The target is a SWIM-type domain-containing protein from Halobacteria.

Target sequence: MPSVTPLDFAAKRDSESASWTRADPEAALIERLSWDTWLVTLPDSDDVHEVSLHRDHGALNGECKVRETGEQCPARKYRDADEPCAHLCTIRKALVFNDEADDGTTIEVFERDDVEVAAADAHIEDAMADGGVRQ

Starting binder sequence: SEALRAGMRRLIAMERRAIALFRSGRADEARRMRPEIRRGSPYYLRVARDSKDPEIKALYLAVMRELFALKAAEREARKRAQ

In silico complex, binder last:
């Protein structure tokens, strides 16, 4: 039957799997793309992963793929369909961030509005840098 | 563009300075740099992330490497304060 298999984060947490225990949303770079999609970069990798995660009728459905290639996350490729990778676990923890913040640290998520504000500031700085000199 | 490269180099320098401040026990000084680092980071990370220009890509990786190091340095400084 063509149905999406829900992700079982509780099993990974309860078994203390590496994908759960090493998922650290404070240490990760997280950028929100939409209501259910983020970009995640972990400290030990140059690869940016596109992660989706949402609840549908109580079930947690999600995907993780390498952004540059669009291919499924290598950590999921040879695993059962209900096994989340570290990237998915990172987002899961970030969504419930009080429960997984080991020392009370704020989890940083870059929002779309933050980028637009920074782009406006950069544009103004460019104009000030070029002031009085023809391009 | 040259403005983008210059901005990314400035961000790298600020990140490195903040890291050094955290590691030397001057955490309050490092935290005061945070607003400026946060103001620049989202733009440069998003614009540079998908660039095909090898120099921009190398700067992007450097910004990311220093940002990860900054996060680690802040965490270590916080642990020492406890």
């Amino acid at each position: 039957m063509p149905s999406v298999t829900p992700l079982d984060f509780a099993a990974k947490r309860d078994s203390e799997s590496a994908s759960w225990t090493r998922a650290d949303p404070e240490a990760a770079l997280i950028e929100r793309l939409s209501w259910d999609t983020w970009l995640v970069t972990l400290p030990d990798s140059d690869d940016v992963h596109e992660v989706s995660l949402h609840r549908d009728h109580g079930a947690l459905n999600g995907e993780c793929k390498v952004r540059e290639t669009g291919e499924q996350c290598p950590a999921r490729k040879y695993r059962d369909a209900d096994e989340p990778c570290a990237h998915l676990c990172t987002i899961r923890k970030a969504l419930v961030f009080n429960d997984e913040a080991d020392d009370g640290t704020t989890i940083e998520v870059f929002e779309r509005d933050d980028v637009e504000v920074a782009a406006a500031d950069a544009h103004i700085e460019d104009a000030m840098a070029d002031g009085g000199v023809r391009q | 563009s040259e403005a983008l490269r210059a901005g990314m180099r400035r961000l790298i320098a600020m990140e490195r300075r903040a890291i050094a401040l955290f590691r030397s026990g001057r955490a309050d000084e490092a935290r005061r740099m945070r607003p400026e680092i946060r103001r620049g980071s989202p733009y440069y990370l998003r614009v540079a992330r998908d660039s095909k220009d090898p120099e921009i890509k190398a700067l992007y990786l450097a910004v990311m490497r220093e940002l990860f190091a900054l996060k680690a340095a802040e965490r270590e400084a916080r642990k020492r304060a406890q």

All structures and binding effects described here are computed predictions, not measurements.

With the starting binder as the template, what happens on mutating arginine 46 to phenylalanine, aspartate 50 to glutamine and arginine 78 to glutamine?

Result: The variant ranks far worse, with no reliable placement on the target. The original residues form salt bridges with target Glu31, Arg67 and Glu26, respectively, which neutral replacements cannot make.

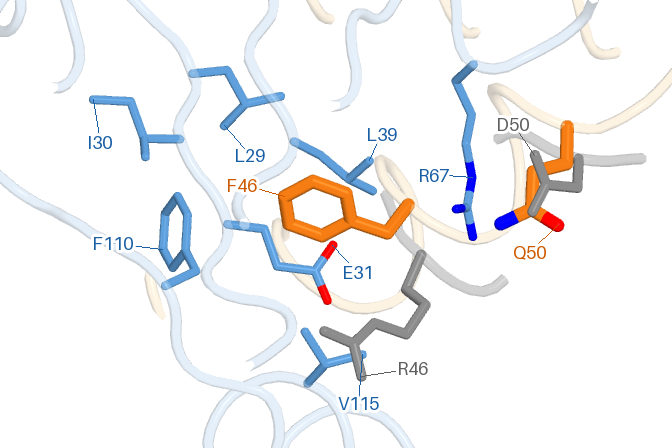
Arginine 46 to phenylalanine and aspartate 50 to glutamine near target Glu31 and Arg67, with old side chains gray, new ones orange and target residues blue. The close-ups each come from a single predicted structure, whose polar contacts are dashed; the text follows the consensus of the predictions, so the two can differ.

What about arginine 10 to glutamine, arginine 49 to leucine and aspartate 50 to tyrosine?

Result: The predicted effect is strongly negative, and the pose is uncertain. Leucine might preserve binder Arg49's packing against target Leu39 and Val48, but not its salt bridge to Glu31. The bridge to target Arg67 is also removed.

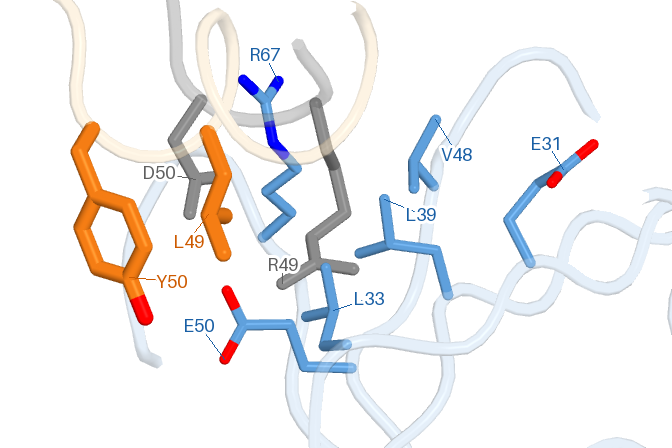
Arginine 49 to leucine and aspartate 50 to tyrosine, near target Glu31 and Arg67.

How does the binder fare with arginine 46 to lysine, arginine 49 to glycine and phenylalanine 68 to leucine?

Result: It scores below the template and lacks a dependable pose. Lysine keeps the charge, but glycine removes a partner for target Glu31. Leucine may cover less of the target patch around Leu29, Thr41 and Pro43 than the ring does.

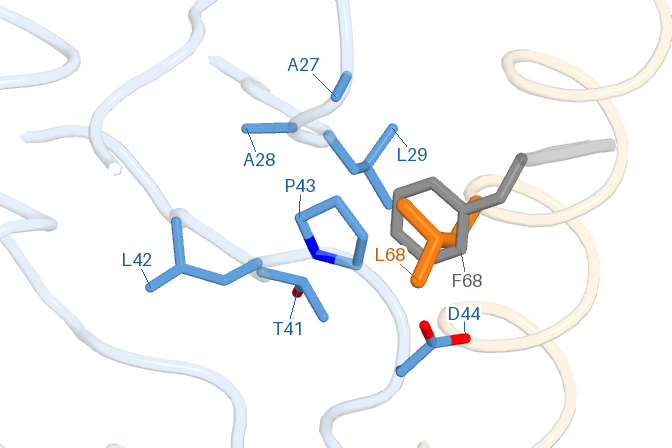
Phenylalanine 68 to leucine, beside target Leu29, Thr41 and Pro43.

What follows from serine 41 to alanine, leucine 61 to isoleucine and lysine 71 to alanine?

Result: This is a much poorer predicted binder, with unresolved geometry. Binder Lys71 pairs with target Glu108 and hydrogen-bonds to the Glu26 backbone. Alanine can do neither, a plausible cost, though the other mutations may contribute.

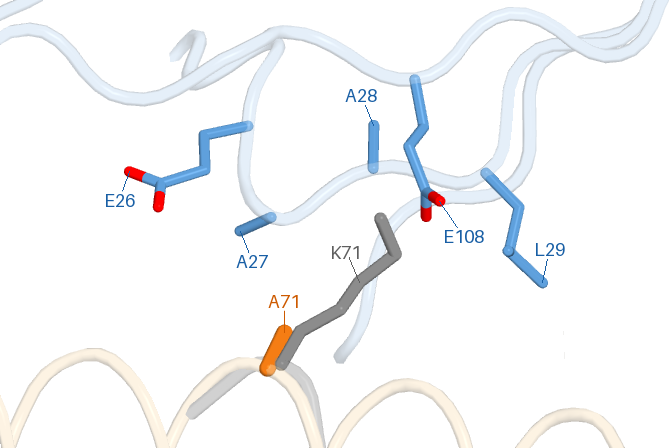
Lysine 71 to alanine, overlaid on the template's pose near target Glu26 and Glu108.

What is the effect of tyrosine 60 to valine, arginine 75 to tyrosine and arginine 78 to serine?

Result: The variant scores far below the template and cannot be placed reliably. Both arginines pair with target Glu26, and binder Arg75 also with target Asp24, suggesting that this acidic loop favors positive partners.

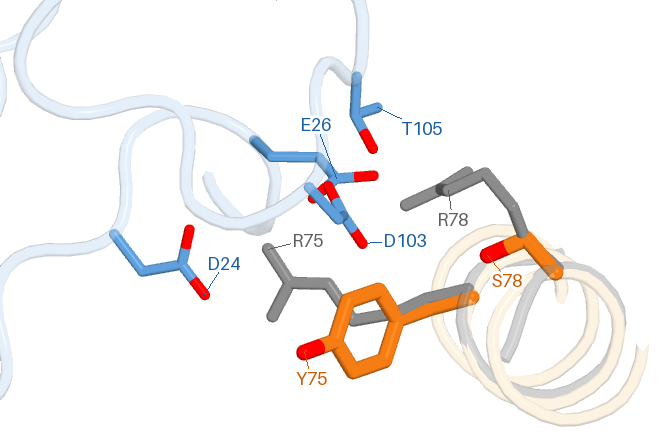
Arginine 75 to tyrosine and arginine 78 to serine, overlaid near target Asp24 and Glu26.

How do arginine 39 to glutamate, tyrosine 43 to phenylalanine and tyrosine 60 to phenylalanine perform?

Result: Their predicted effect is negative, leaving the pose in doubt. Glutamate could turn a salt bridge with target Asp121 into repulsion. The tyrosines lose only their hydroxyls, at an unknown cost.

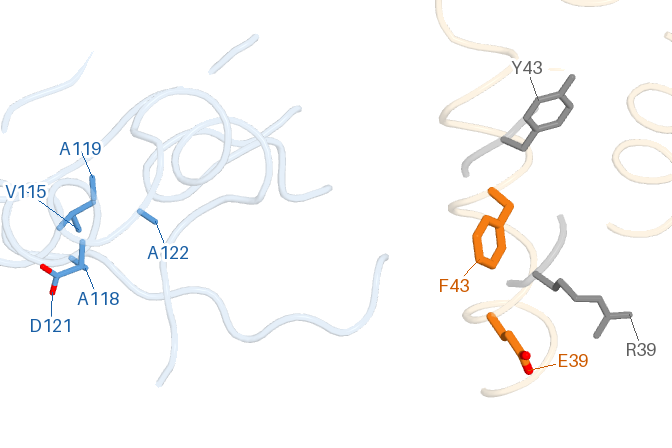
Tyrosine 43 to phenylalanine and arginine 39 to glutamate, near target Ala118 and Asp121.

What if the mutations are arginine 39 to alanine, aspartate 50 to valine and arginine 78 to tyrosine?

Result: The design ranks far worse, and no trustworthy complex emerges. Uncharged side chains replace the salt-bridge partners of target Asp121, Arg67 and Glu26, probably a poor match for this charged surface.

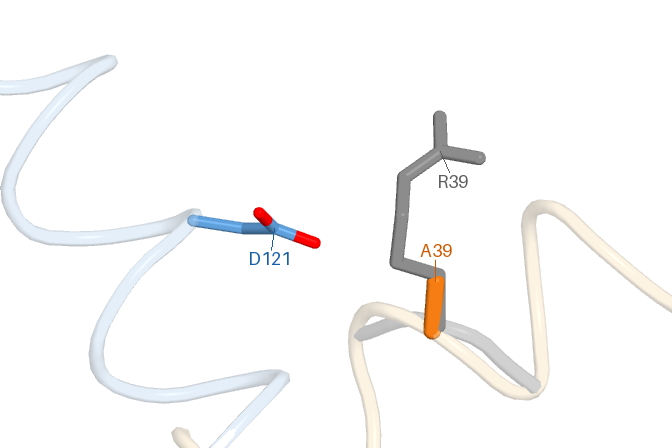
Arginine 39 to alanine, overlaid on the template's pose beside target Asp121.

What comes of arginine 38 to lysine, proline 42 to asparagine and lysine 71 to methionine?

Result: A much poorer predicted binder, with an uncertain pose. Of target Glu108's partners, one is shortened and the other neutralized. Polar asparagine may also fit poorly where proline rests against target Phe110 and Val115.

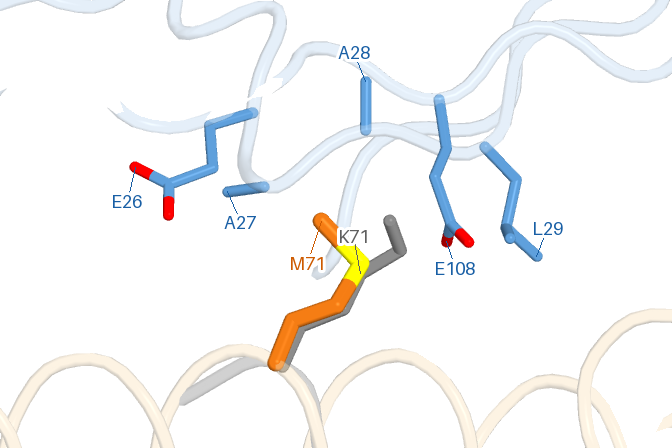
Lysine 71 to methionine, overlaid on the template's pose near target Glu26 and Glu108.

And arginine 38 to leucine, lysine 71 to isoleucine and arginine 78 to phenylalanine?

Result: The predicted effect is strongly negative, without a dependable structure. Hydrophobic side chains could still pack, but apparently cannot make up for the salt bridges to target Glu108 and Glu26 and the nearby hydrogen bonds.

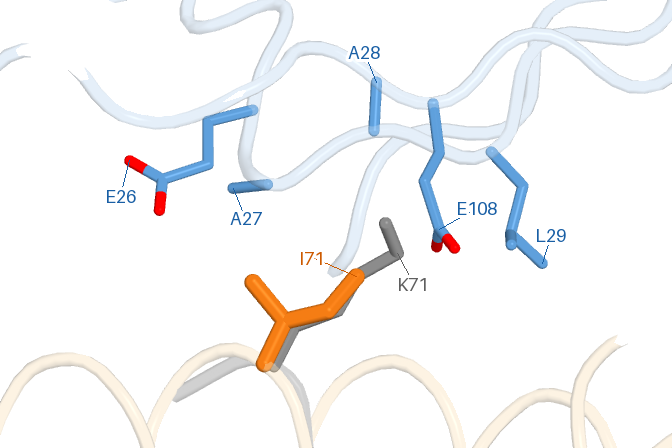
Lysine 71 to isoleucine, overlaid on the template's pose near target Glu26 and Glu108.

What happens with glycine 40 to leucine, aspartate 50 to glutamate and leucine 61 to lysine?

Result: The variant ranks far better and becomes the template. Direct contacts hardly explain this: Leu40 grazes target Ala118 and Asp121, Lys61 grazes target Asp46, and Glu50 has no steady partner, so the bridge to target Arg67 appears dispensable.

Elsewhere, binder Arg34 gains a salt bridge to target Glu108, and binder Arg49 no longer sits near the like charge of target Arg67, although binder Lys71 loses its hydrogen bond to target Glu26. Replacing glycine may also steady the second helix, but no single mutation can be credited.

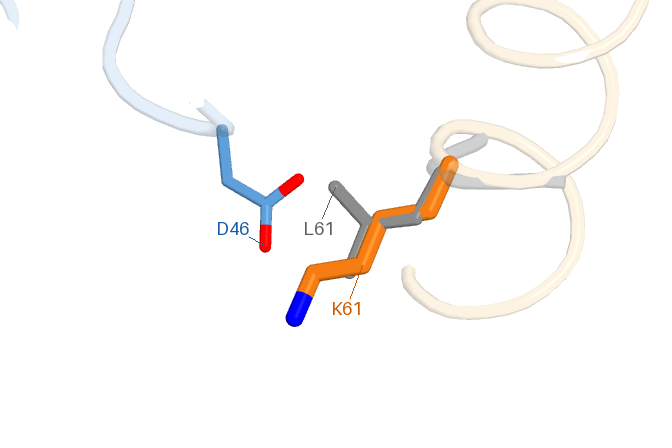
Leucine 61 to lysine, beside target Asp46.

How does this template respond to serine 41 to tyrosine, tyrosine 43 to phenylalanine and glutamine 82 to glycine?

Result: The variant scores below it. Tyr41 adds packing against target Leu29 and a hydrogen bond to Glu108. However, Phe43 only brushes target Val115 and Ala118, whereas tyrosine packs against these plus Ala119 and Ile124. Binder Arg39 also leaves target Val117, and these losses may outweigh the gains.

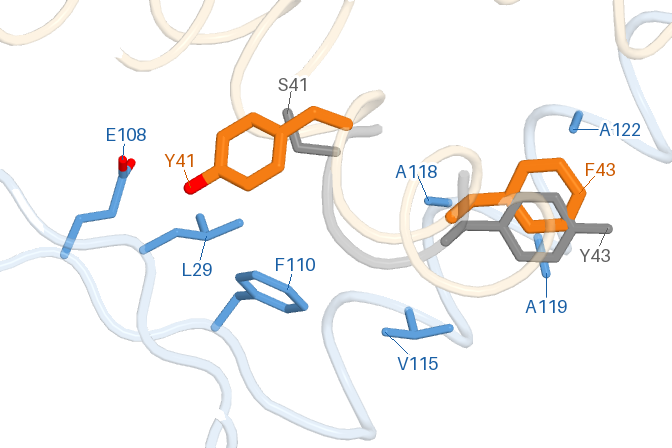
Tyrosine 43 to phenylalanine and serine 41 to tyrosine, near target Phe110 and Ala118.

What about leucine 40 to glycine, tyrosine 44 to leucine and arginine 49 to glutamate?

Result: The predicted effect is strongly negative, and placement becomes unreliable. Glu49 puts a negative charge where arginine pairs with target Glu31, probably causing repulsion. Restoring glycine could also loosen the helix.

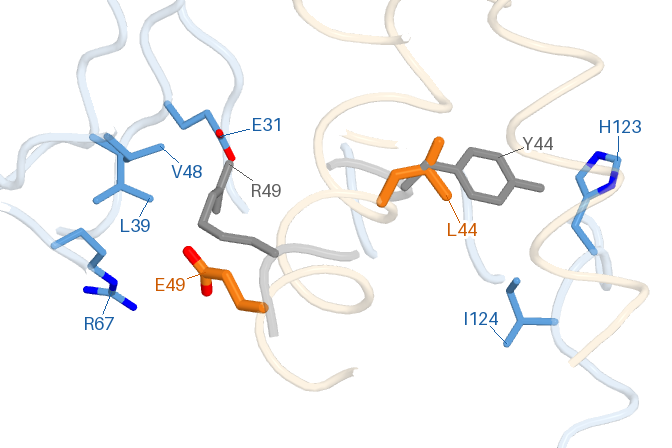
Arginine 49 to glutamate and tyrosine 44 to leucine, overlaid near target Glu31 and Ile124.

What follows from alanine 3 to glutamate, arginine 46 to serine and valine 63 to isoleucine?

Result: This is a better predicted binder and becomes the template. Binder Arg46 lies against target Arg112 and Val115; serine keeps the Arg112 contact and adds a hydrogen bond to it, plausibly also relieving repulsion. The pose shifts: binder Pro42 trades target Asp114 and Val115 for Glu111, and binder Leu45 meets target Glu31. Glu3 and Ile63 make no steady target contact but could act indirectly.

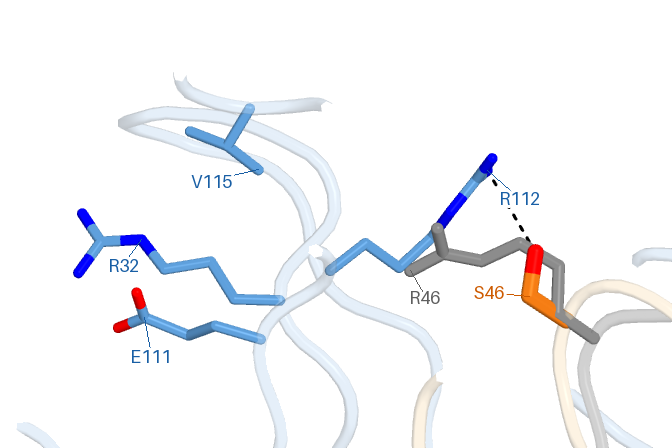
Arginine 46 to serine, beside target Arg112 and Val115.

How do arginine 38 to phenylalanine, tyrosine 60 to leucine and lysine 71 to phenylalanine fare?

Result: The variant ranks worse. Both new rings lie against target Phe110, but their positions lose salt bridges to target Glu108, and Lys71's hydrogen bond to the target's Ala28 backbone disappears. Aromatic packing seems an inadequate substitute.

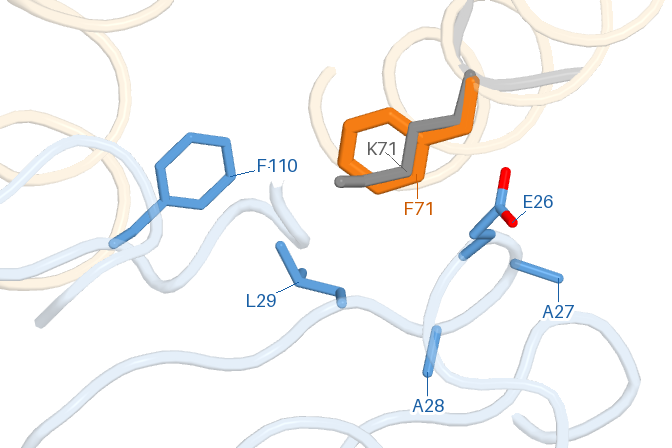
Lysine 71 to phenylalanine near target Ala28 and Phe110, with the template overlaid on the new pose.

What is the effect of glutamate 50 to phenylalanine, tyrosine 60 to glutamate and leucine 67 to methionine?

Result: The design scores far below the template, with no reliable pose. Flexible methionine may fit target Phe110 less well than leucine. The other positions only skim the target, so contacts explain little of the drop.

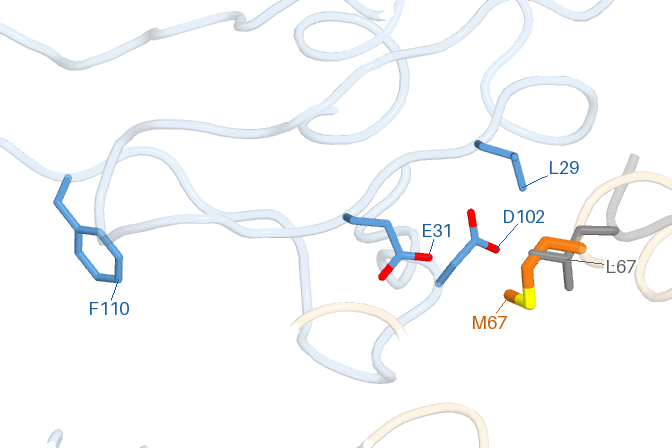
Leucine 67 to methionine, near target Leu29 and Phe110.

What if the mutations are phenylalanine 68 to tyrosine, lysine 71 to glycine and arginine 75 to isoleucine?

Result: They give a much poorer predicted binder whose placement is unclear. The third helix gives up the charges that pair with target Glu108, Asp24 and Glu26. Tyrosine's hydroxyl may also be awkward in the largely nonpolar patch around target Leu29.

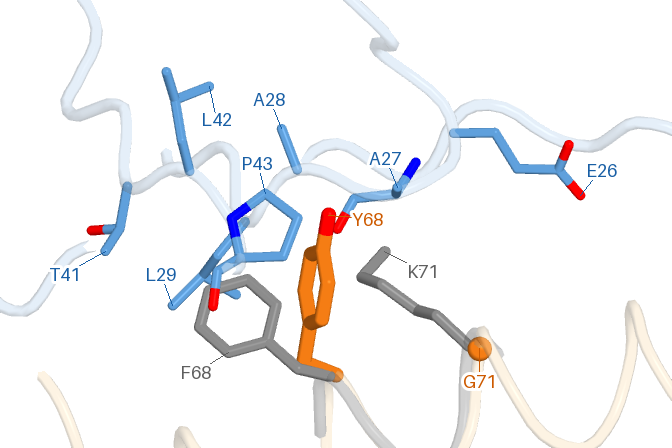
Phenylalanine 68 to tyrosine and lysine 71 to glycine, overlaid near target Ala28 and Leu29.

What comes of proline 42 to glutamate, arginine 49 to threonine and leucine 67 to histidine?

Result: The variant ranks far worse, and its pose is doubtful. Polar residues replace nonpolar neighbors of target Phe110, and the new glutamate may repel target Glu111. Threonine cannot keep the salt bridge to target Glu31.

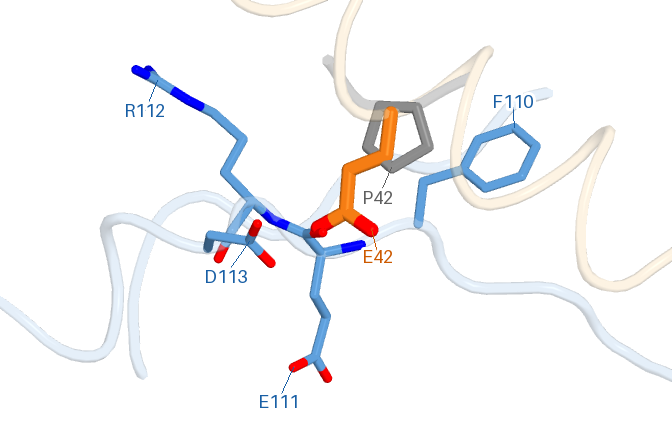
Proline 42 to glutamate, overlaid on the template's pose near target Phe110 and Glu111.

And leucine 45 to methionine, arginine 49 to asparagine and arginine 78 to lysine?

Result: The predicted effect is strongly negative, with no dependable complex. Methionine stays hydrophobic and lysine positive, while asparagine forfeits the charge facing target Glu31. Every variant replacing binder Arg49 ranks worse, though none changes it alone.

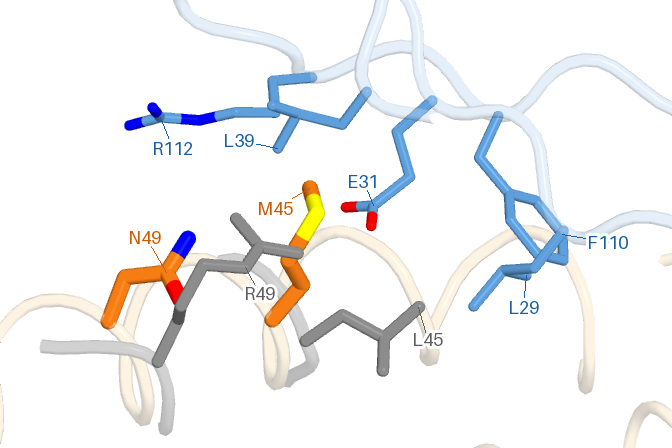
Leucine 45 to methionine and arginine 49 to asparagine, overlaid near target Leu29 and Glu31.

What happens with arginine 34 to serine, proline 42 to lysine and methionine 64 to tyrosine?

Result: The variant scores far below the template, and its geometry is uncertain. Serine removes a bridge to target Glu108, lysine may disturb packing on target Phe110, and tyrosine could crowd target Leu29 and Thr41.

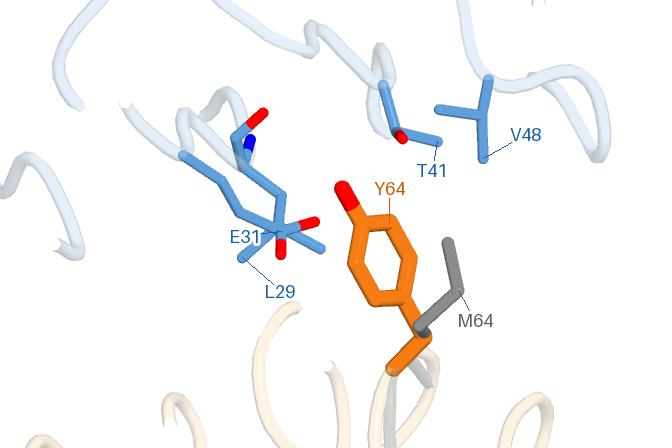
Methionine 64 to tyrosine, overlaid on the template's pose near target Leu29 and Thr41.

Which design ranks best overall?

It combines glycine 40 to leucine, aspartate 50 to glutamate and leucine 61 to lysine with alanine 3 to glutamate, arginine 46 to serine and valine 63 to isoleucine. It ranks far better than the start, with a confidently predicted interface.

Its sequence: SEELRAGMRRLIAMERRAIALFRSGRADEARRMRPEIRRLSPYYLSVARESKDPEIKALYKAIMRELFALKAAEREARKRAQ

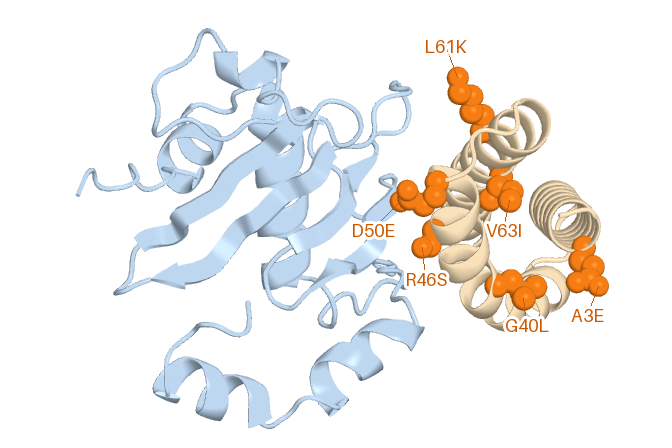
The final complex, with the target pale blue, the binder pale orange and mutated side chains as orange spheres.

What does this target want from a binder?

The predictions favor a nonpolar center bordered by positive charges, although mutations always come in groups, so individual roles are inferred. Binder Pro42, Leu45 and Leu67, with the small Ser41, cover target Phe110. Binder Met64 and Phe68 supply hydrophobic packing around target Leu29 and Thr41.

Around them, long basic side chains meet the target's acids: binder Arg34, Arg38 and Lys71 pair with target Glu108, binder Arg49 with target Glu31, and binder Arg75 and Arg78 with the target loop carrying Asp24 and Glu26. Beside target Arg112, a small hydrogen-bonding residue appears preferable at binder position 46.

The predictions disfavor neutralizing or reversing those bridging charges, even in exchange for aromatic packing, and putting polar or bulkier side chains in place of the central nonpolar ones.